Scientist: The surface our nanobody covers on bacterial acyl carrier protein is a largely hydrophobic patch of helices and loops, with a few polar side chains.

The target sequence is: MSQDVLAKLIDVASQHFKVDRTTLTPETDFFKELGINSFQALSLLSEIEKKFSIEIPDYELQGVNTFNQLAEVISSRIG

The starting nanobody is: EVQLVESGGGLVQPGGSLTLSCAASGSTSGIGDAAWYRQAPGKKRELVAGIESGESTYYMDSVKGRFTISRDNAKNSVYLQMNSLRAEDTAVYYCAAEDPEDRSFKGVYWGQGTLVTVSS

This is the structural model for those sequences.
């Protein structure tokens, strides 16, 4: 279920970027609304891959800008 | 279109120094933030040092005081001065640069890598 993944993802992102979890929604755009750059996104990705014990190919991240979209990619890789 | 070319890697003794260079070509708008990563055999790629377009720098703890990242915006180049090299610094070093017009997971250009081997 992507809801458990989504909740964990938002927790990780909240801690990683040091933002209030209550300001984050599934539709929050990390780049535009949180103002993170591409290197900060890659850093979060590394934490996610460690947390969920997965590897996400770069091509699966094309067009991924929101927590909901990222959670869907993570869910497809959990095995 | 944008290409990053690393140079300066090689074989060096412990305690030695190397300077890595990274030149960006194929773009007149320059590069945004830049960084050096490295990957040792059997390990994941890790951030070594970064430099923002505003020239603030940051380093992983194990290289602080030994490595210095710098940039020359006129040459679209990024440098990593490595001093007091240790065996654990052996890795392939990758230059990475942000495309300032594409904030995304794919908004980073990577070079081919340059091998640094610290013998012993």
């Amino acid at each position: 279920m992507s809801q458990d993944v989504l909740a964990k993802l938002i927790d990780v992102a909240s801690q990683h970027f040091k933002v209030d979890r209550t300001t984050l929604t599934p539709e929050t755009d990390f780049f535009k609304e949180l103002g993170i750059n591409s290197f900060q996104a890659l850093s979060l990705l590394s934490e996610i891959e460690k947390k969920f014990s997965i590897e996400i190919p770069d091509y699966e991240l094309q067009g991924v800008n929101t927590f909901n979209q990222l959670a869907e990619v993570i869910s497809s890789r959990i095995g | 279109e944008v290409q990053l070319v690393e140079s300066g890697g090689g074989l060096v003794q412990p305690g030695g120094s190397l300077t890595l260079s990274c030149a960006a070509s194929g773009s007149t708008s320059g590069i945004g933030d830049a960084a050096w990563y490295r990957q040792a055999p059997g390990k994941k790629r890790e951030l070594v040092a970064g430099i923002e377009s505003g020239e603030s720098t940051y380093y992983m703890d194990s290289v602080k005081g030994r490595f210095t990242i710098s940039r020359d915006n006129a040459k679209n180049s990024v440098y990593l001065q490595m001093n007091s090299l240790r065996a654990e610094d052996t890795a392939v070093y990758y230059c990475a640069a942000e495309d300032p017009e594409d904030r995304s997971f794919k908004g980073v250009y990577w070079g081919q890598g340059t091998l640094v081997t610290v013998s012993s």

How do they meet?

Colleague: Numbering each chain sequentially, without an antibody scheme, the binder's F105 in CDR3 sits among target F30, F31, A41, L45, L61 and V64. The target's F39 is surrounded by binder D33, A35, Y37, A96, E98 and V108, while target N37 and S38 provide hydrogen bonds. All structures here are models, and the effects on binding are computed from them, not measured.

Scientist: Each step mutates the best design so far, the parent. What does V to W at position 108 do?

Colleague: It is expected to hurt badly. This CDR3 valine rests against target S38, F39 and L42, and with tryptophan the binder cannot be placed reliably. The double ring is probably too bulky for that space.

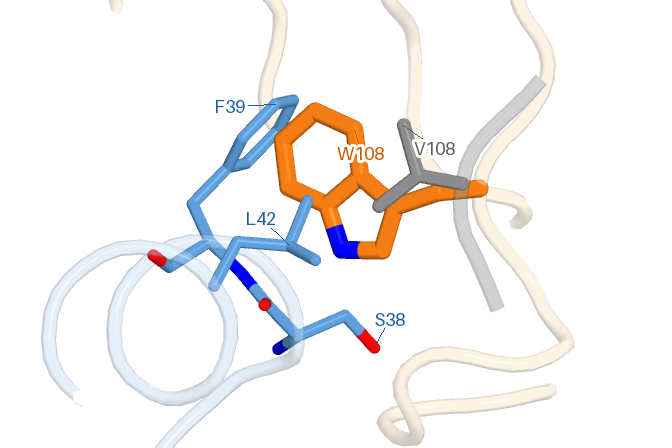
V to W at position 108 is overlaid on the parent's pose, with the old side chain gray, the new one orange, and target S38, F39 and L42 blue. Throughout, dashed lines are the polar contacts of just the one model drawn; the text goes by what most predictions agree on, which may be fewer bonds.

Scientist: And V to I at position 108?

Colleague: That scores about level with the parent, so valine stays. Isoleucine meets the same target residues, S38, F39 and L42, while binder E98 loses its packing against F39. The extra carbon brings no apparent gain.

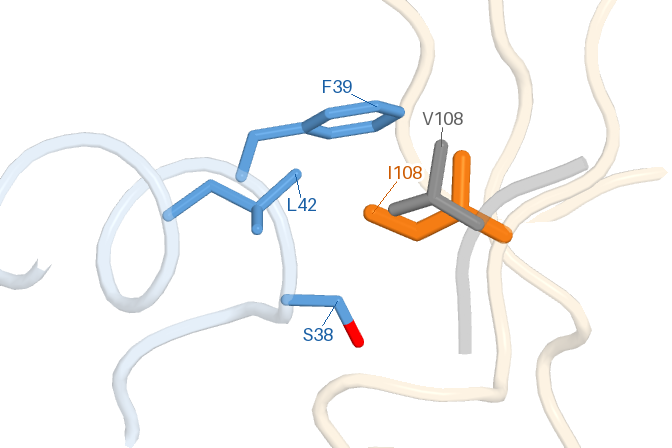
V to I at position 108 is shown with target S38, F39 and L42.

Scientist: What about D to I at position 33, in CDR1?

Colleague: Predicted binding is essentially unchanged, and the parent stands. Aspartate hydrogen-bonds to target N37 and leans on F39. Isoleucine packs against both without the bond, and binder V108 loses touch with target S38 and L42. Nonpolar contact may make up for those losses.

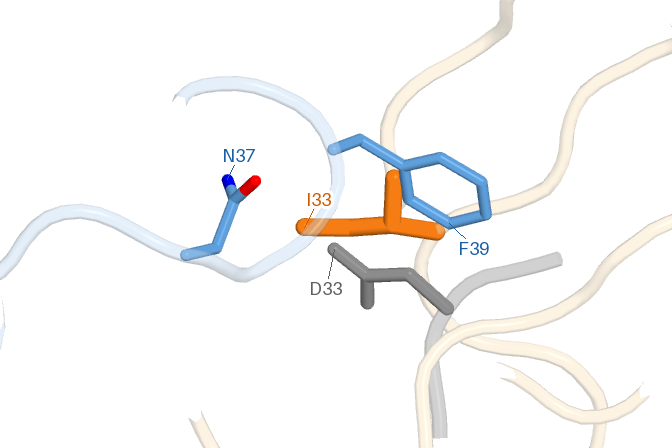
D to I at position 33 appears beside target N37 and F39.

Scientist: How does S to L at position 104, in CDR3, fare?

Colleague: It is predicted to bind worse. The serine's backbone hydrogen-bonds to target S38, and the leucine variant has no dependable pose. Leucine has the same backbone groups, so I infer that its larger side chain crowds or reshapes the loop.

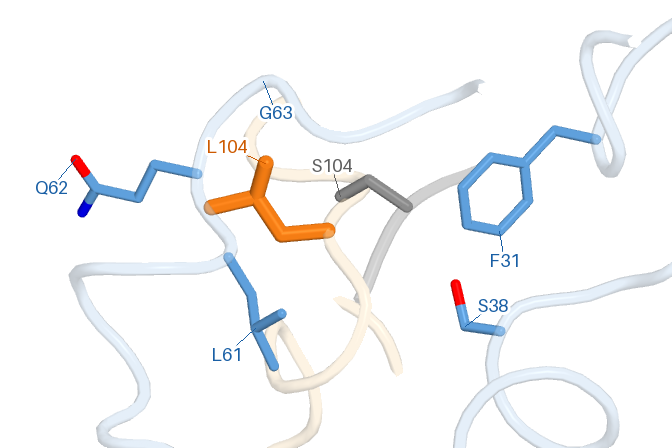
S to L at position 104 is drawn with target F31, S38, L61, Q62 and G63.

Scientist: What happens with K to L at position 106?

Colleague: The calculation favors it, and L106 is carried forward. Lysine at this CDR3 position lies against target Q62, whereas leucine contacts both Q62 and D58. Although D58 is acidic, the lysine shows no salt bridge to it, so compact nonpolar packing may be worth more here than a positive charge.

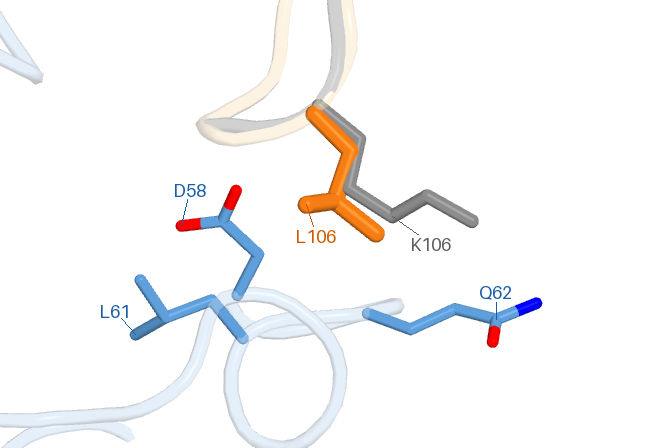
K to L at position 106 is shown near target D58, L61 and Q62.

Scientist: On that parent, what does E to D at position 98 do?

Colleague: It is expected to help, and D98 is kept. Both acids hydrogen-bond from CDR3 to the backbone of target S38 and touch F39. Aspartate also packs against S38, which glutamate does not in this parent. The shorter side chain plausibly makes the same bond with a snugger fit.

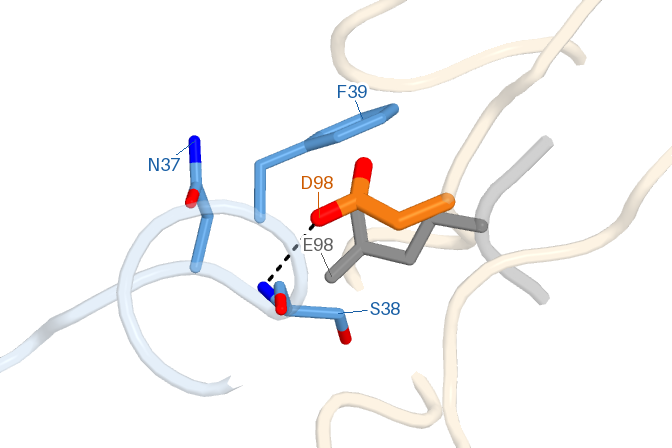
E to D at position 98 appears with target N37, S38 and F39.

Scientist: How does V to I at position 108 do in this background?

Colleague: It scores below the parent and is dropped. Valine here touches target S38 and F39, and isoleucine adds L42. The contacts don't explain the decline, but they show that touching more of the target need not improve a design.

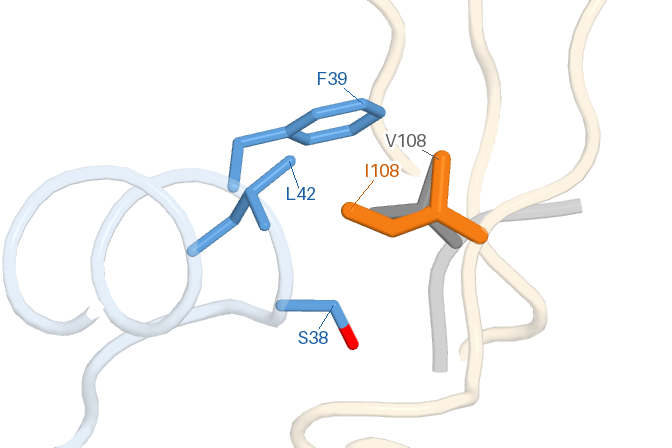
V to I at position 108 is drawn beside target S38, F39 and L42.

Scientist: And F to Y at position 105?

Colleague: The calculation strongly disfavors it. Phenylalanine in this parent nestles among target F30, F31, A41, L61, V64 and L70, while tyrosine yields no trustworthy arrangement. Its hydroxyl probably finds neither room nor a hydrogen-bond partner in that oily pocket.

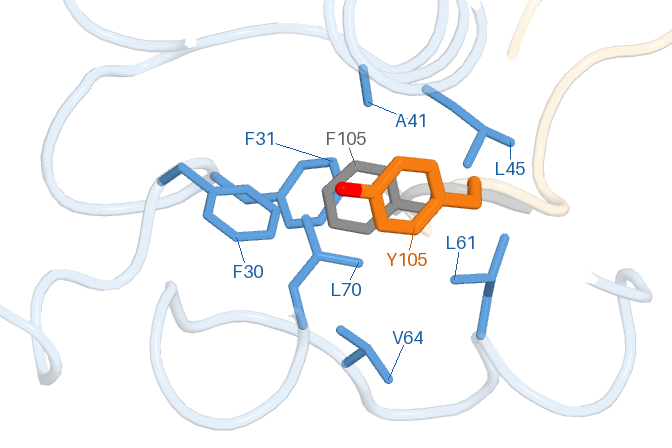
F to Y at position 105 is shown among target F30, F31, A41, L45, L61, V64 and L70.

Scientist: What comes of R to P at position 103, in CDR3?

Colleague: This variant is predicted to bind better and becomes the parent. Arginine touches target N37, and proline keeps that contact while adding F31. Elsewhere, binder V108 regains target L42 and binder Y37 loses target F39. Proline's ring suits an aromatic neighbor, and its restricted backbone may also steady the loop.

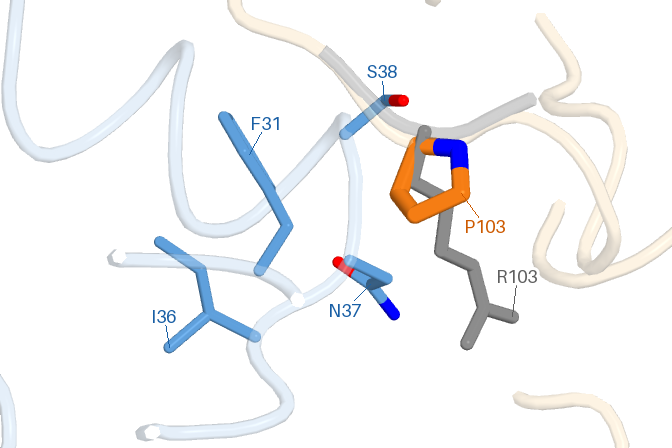
R to P at position 103 appears near target F31, I36, N37 and S38.

Scientist: With proline in place, what about V to I at position 108?

Colleague: It is expected to hurt, so valine remains. Both side chains contact target S38, F39 and L42, leaving no visible cause. Isoleucine is neutral in the starting design, so perhaps the altered CDR3 leaves less slack for it.

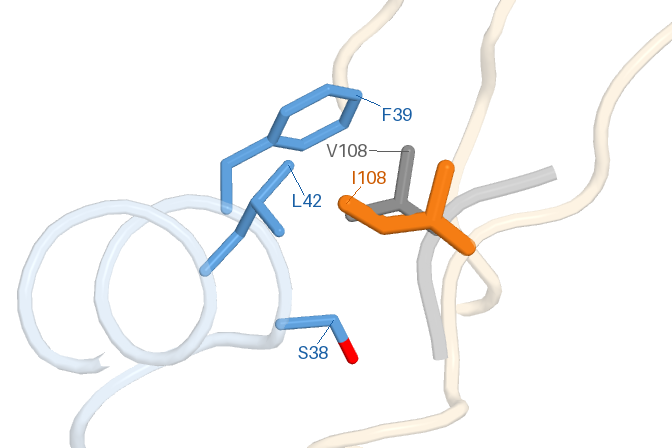
V to I at position 108 is pictured with target S38, F39 and L42.

Scientist: How is F to V at position 105 judged?

Colleague: It scores far below the parent. The phenyl ring contacts target F30, F31, A41, L45, V64 and L70, and with valine the binder's placement becomes uncertain. Valine is hydrophobic too, but likely too short to fill the pocket.

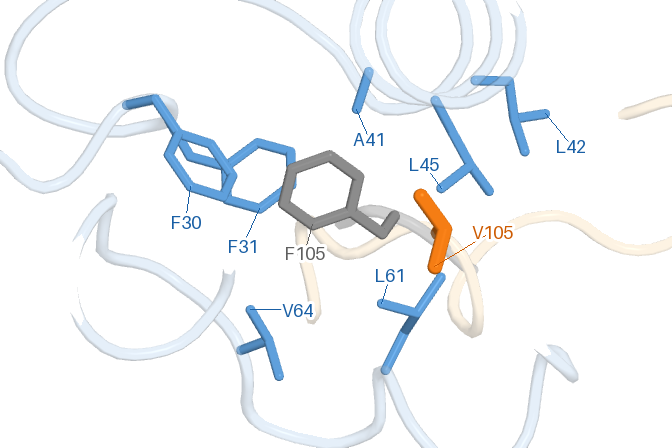
F to V at position 105 is drawn among target F30, F31, A41, L42, L45, L61 and V64.

Scientist: What does D to E at position 33 give?

Colleague: This mutation is favored by the calculation, and E33 joins the parent. Like aspartate, glutamate hydrogen-bonds to target N37 and rests on F39. Its extra length may allow a more comfortable geometry, though the unchanged contacts cannot establish that.

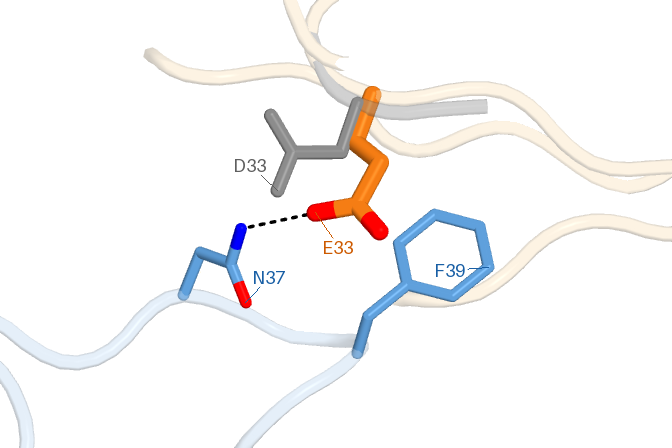
D to E at position 33 is shown beside target N37 and F39.

Scientist: And G to A at position 107, in CDR3?

Colleague: It is predicted to bind far worse. Glycine and alanine both only graze target S38, and binder F105 even gains target L45, so the contacts don't account for it. The loop may need a backbone shape or a tight clearance that only glycine allows.

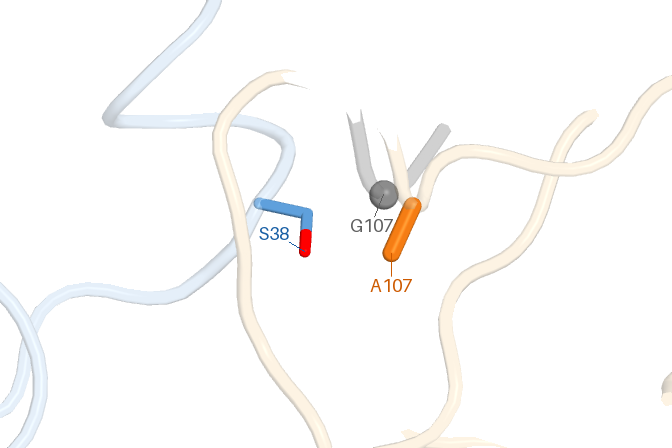
G to A at position 107 appears with target S38.

Scientist: What is the outcome for F to T at position 105?

Colleague: It is expected to hurt severely. Phenylalanine lies against target F30, F31, A41, L61, V64 and L70, whereas the threonine variant has no reliable pose. Being small and polar, threonine presumably matches neither the pocket's size nor its chemistry.

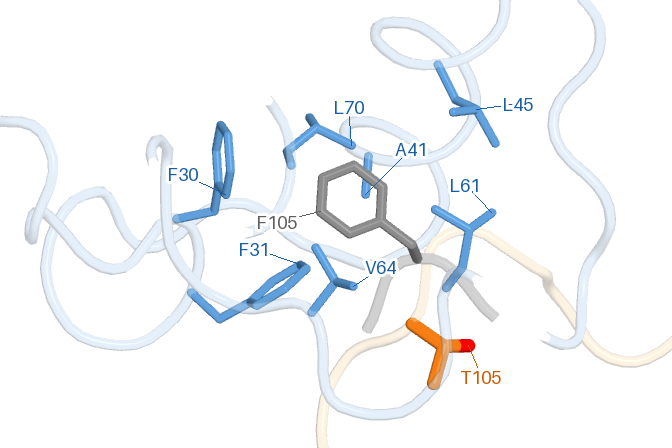
F to T at position 105 is overlaid on the parent's pose, with target F30, F31, A41, L45, L61, V64 and L70.

Scientist: How about F to V at position 105 on the current parent?

Colleague: Again the calculation heavily disfavors it. The ring's contacts with that same pocket give way to an uncertain placement. Having E33 in the binder evidently does not compensate for the missing ring.

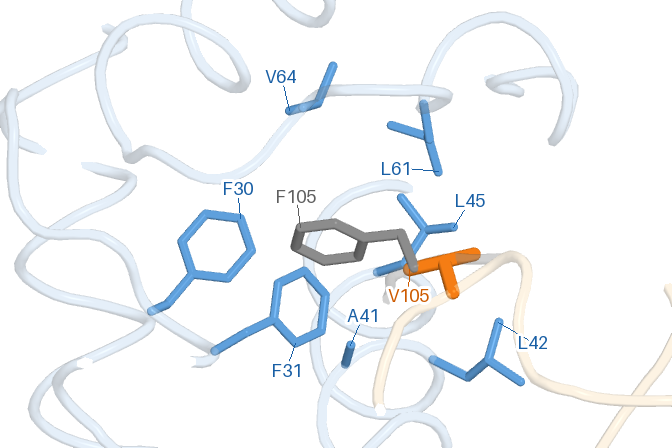
F to V at position 105 is pictured with target F30, F31, A41, L42, L45, L61 and V64.

Scientist: What does G to E at position 107 do?

Colleague: This step scores far below the parent. Glycine just brushes target S38, and with glutamate no convincing complex emerges. Since uncharged alanine is also strongly disfavored, the likelier problem is having any side chain here.

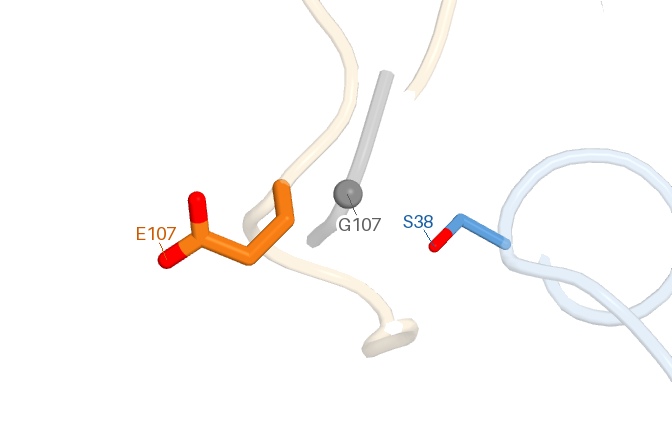
G to E at position 107 is drawn next to target S38.

Scientist: And E to G at position 33?

Colleague: Predicted binding is worse, so glutamate stays. Glycine gives up the hydrogen bond to target N37 and scarcely reaches F39, although binder W110 gains contact with target L42. Given that isoleucine matches aspartate without that bond, the lost packing probably contributes to the cost.

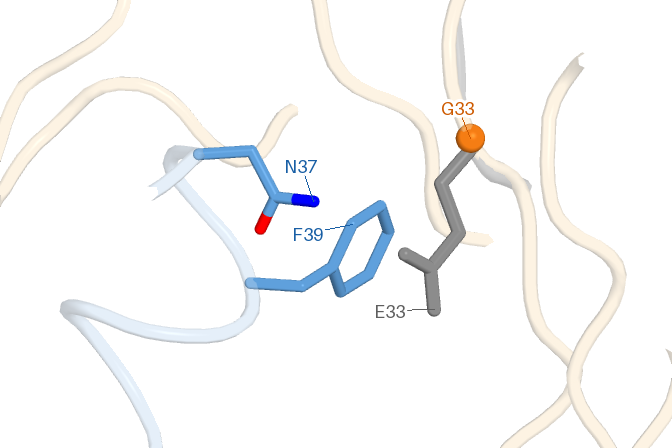
E to G at position 33 is shown with target N37 and F39.

Scientist: What about S to L at position 104 in this background?

Colleague: It is expected to hurt greatly, and serine is retained. The parent has the backbone hydrogen bond to target S38, while the variant again cannot be positioned with confidence. Both leucine steps suggest that this part of the loop has little room for bulk.

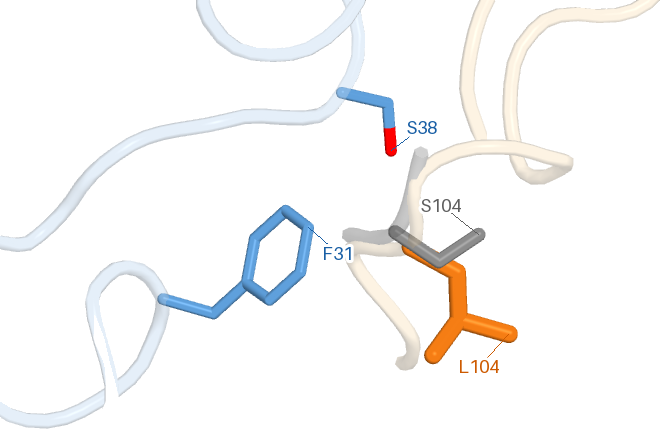
S to L at position 104 appears beside target F31 and S38.

Scientist: Which design comes out best overall?

Colleague: The one combining D to E at position 33, E to D at position 98, R to P at position 103 and K to L at position 106. It is predicted to bind far better than the start, with a confidently modelled interface.

Its sequence is: EVQLVESGGGLVQPGGSLTLSCAASGSTSGIGEAAWYRQAPGKKRELVAGIESGESTYYMDSVKGRFTISRDNAKNSVYLQMNSLRAEDTAVYYCAADDPEDPSFLGVYWGQGTLVTVSS

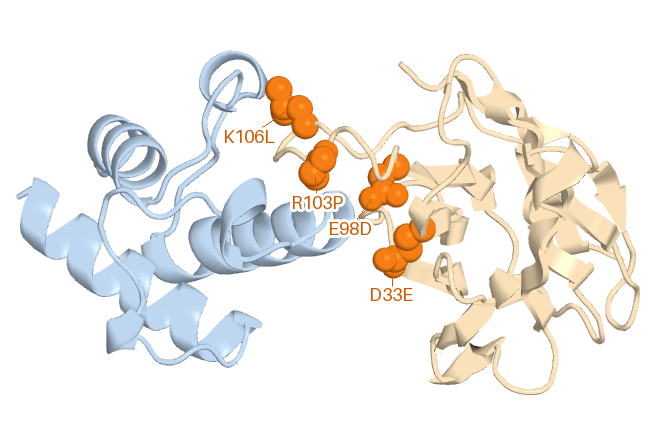
The whole final complex shows the target in pale blue and the binder in pale orange, with side chains that differ from the start as orange spheres.

Scientist: So what does this target want from a binder?

Colleague: The predictions favor phenylalanine at binder position 105, filling the pocket of target F30, F31, A41, L61, V64 and L70. They favor nonpolar neighbors for it: proline at 103 against target F31 and N37, and leucine at 106 against target D58, L61 and Q62.

They also favor a close fit around target F39, supplied by binder E33, A35, A96, D98 and V108. The preferred acid length depends on the site. Longer glutamate suits position 33, where it hydrogen-bonds to target N37. Shorter aspartate suits 98, where it packs against target S38 and F39, although its hydrogen bond is absent from the final model.

The calculation disfavors shrinking F105 or giving it a hydroxyl, removing the side chain at 33, and adding bulk beside target S38. There it prefers the binder's small residues: serine at 104 with its backbone hydrogen bond, glycine at 107 and valine at 108.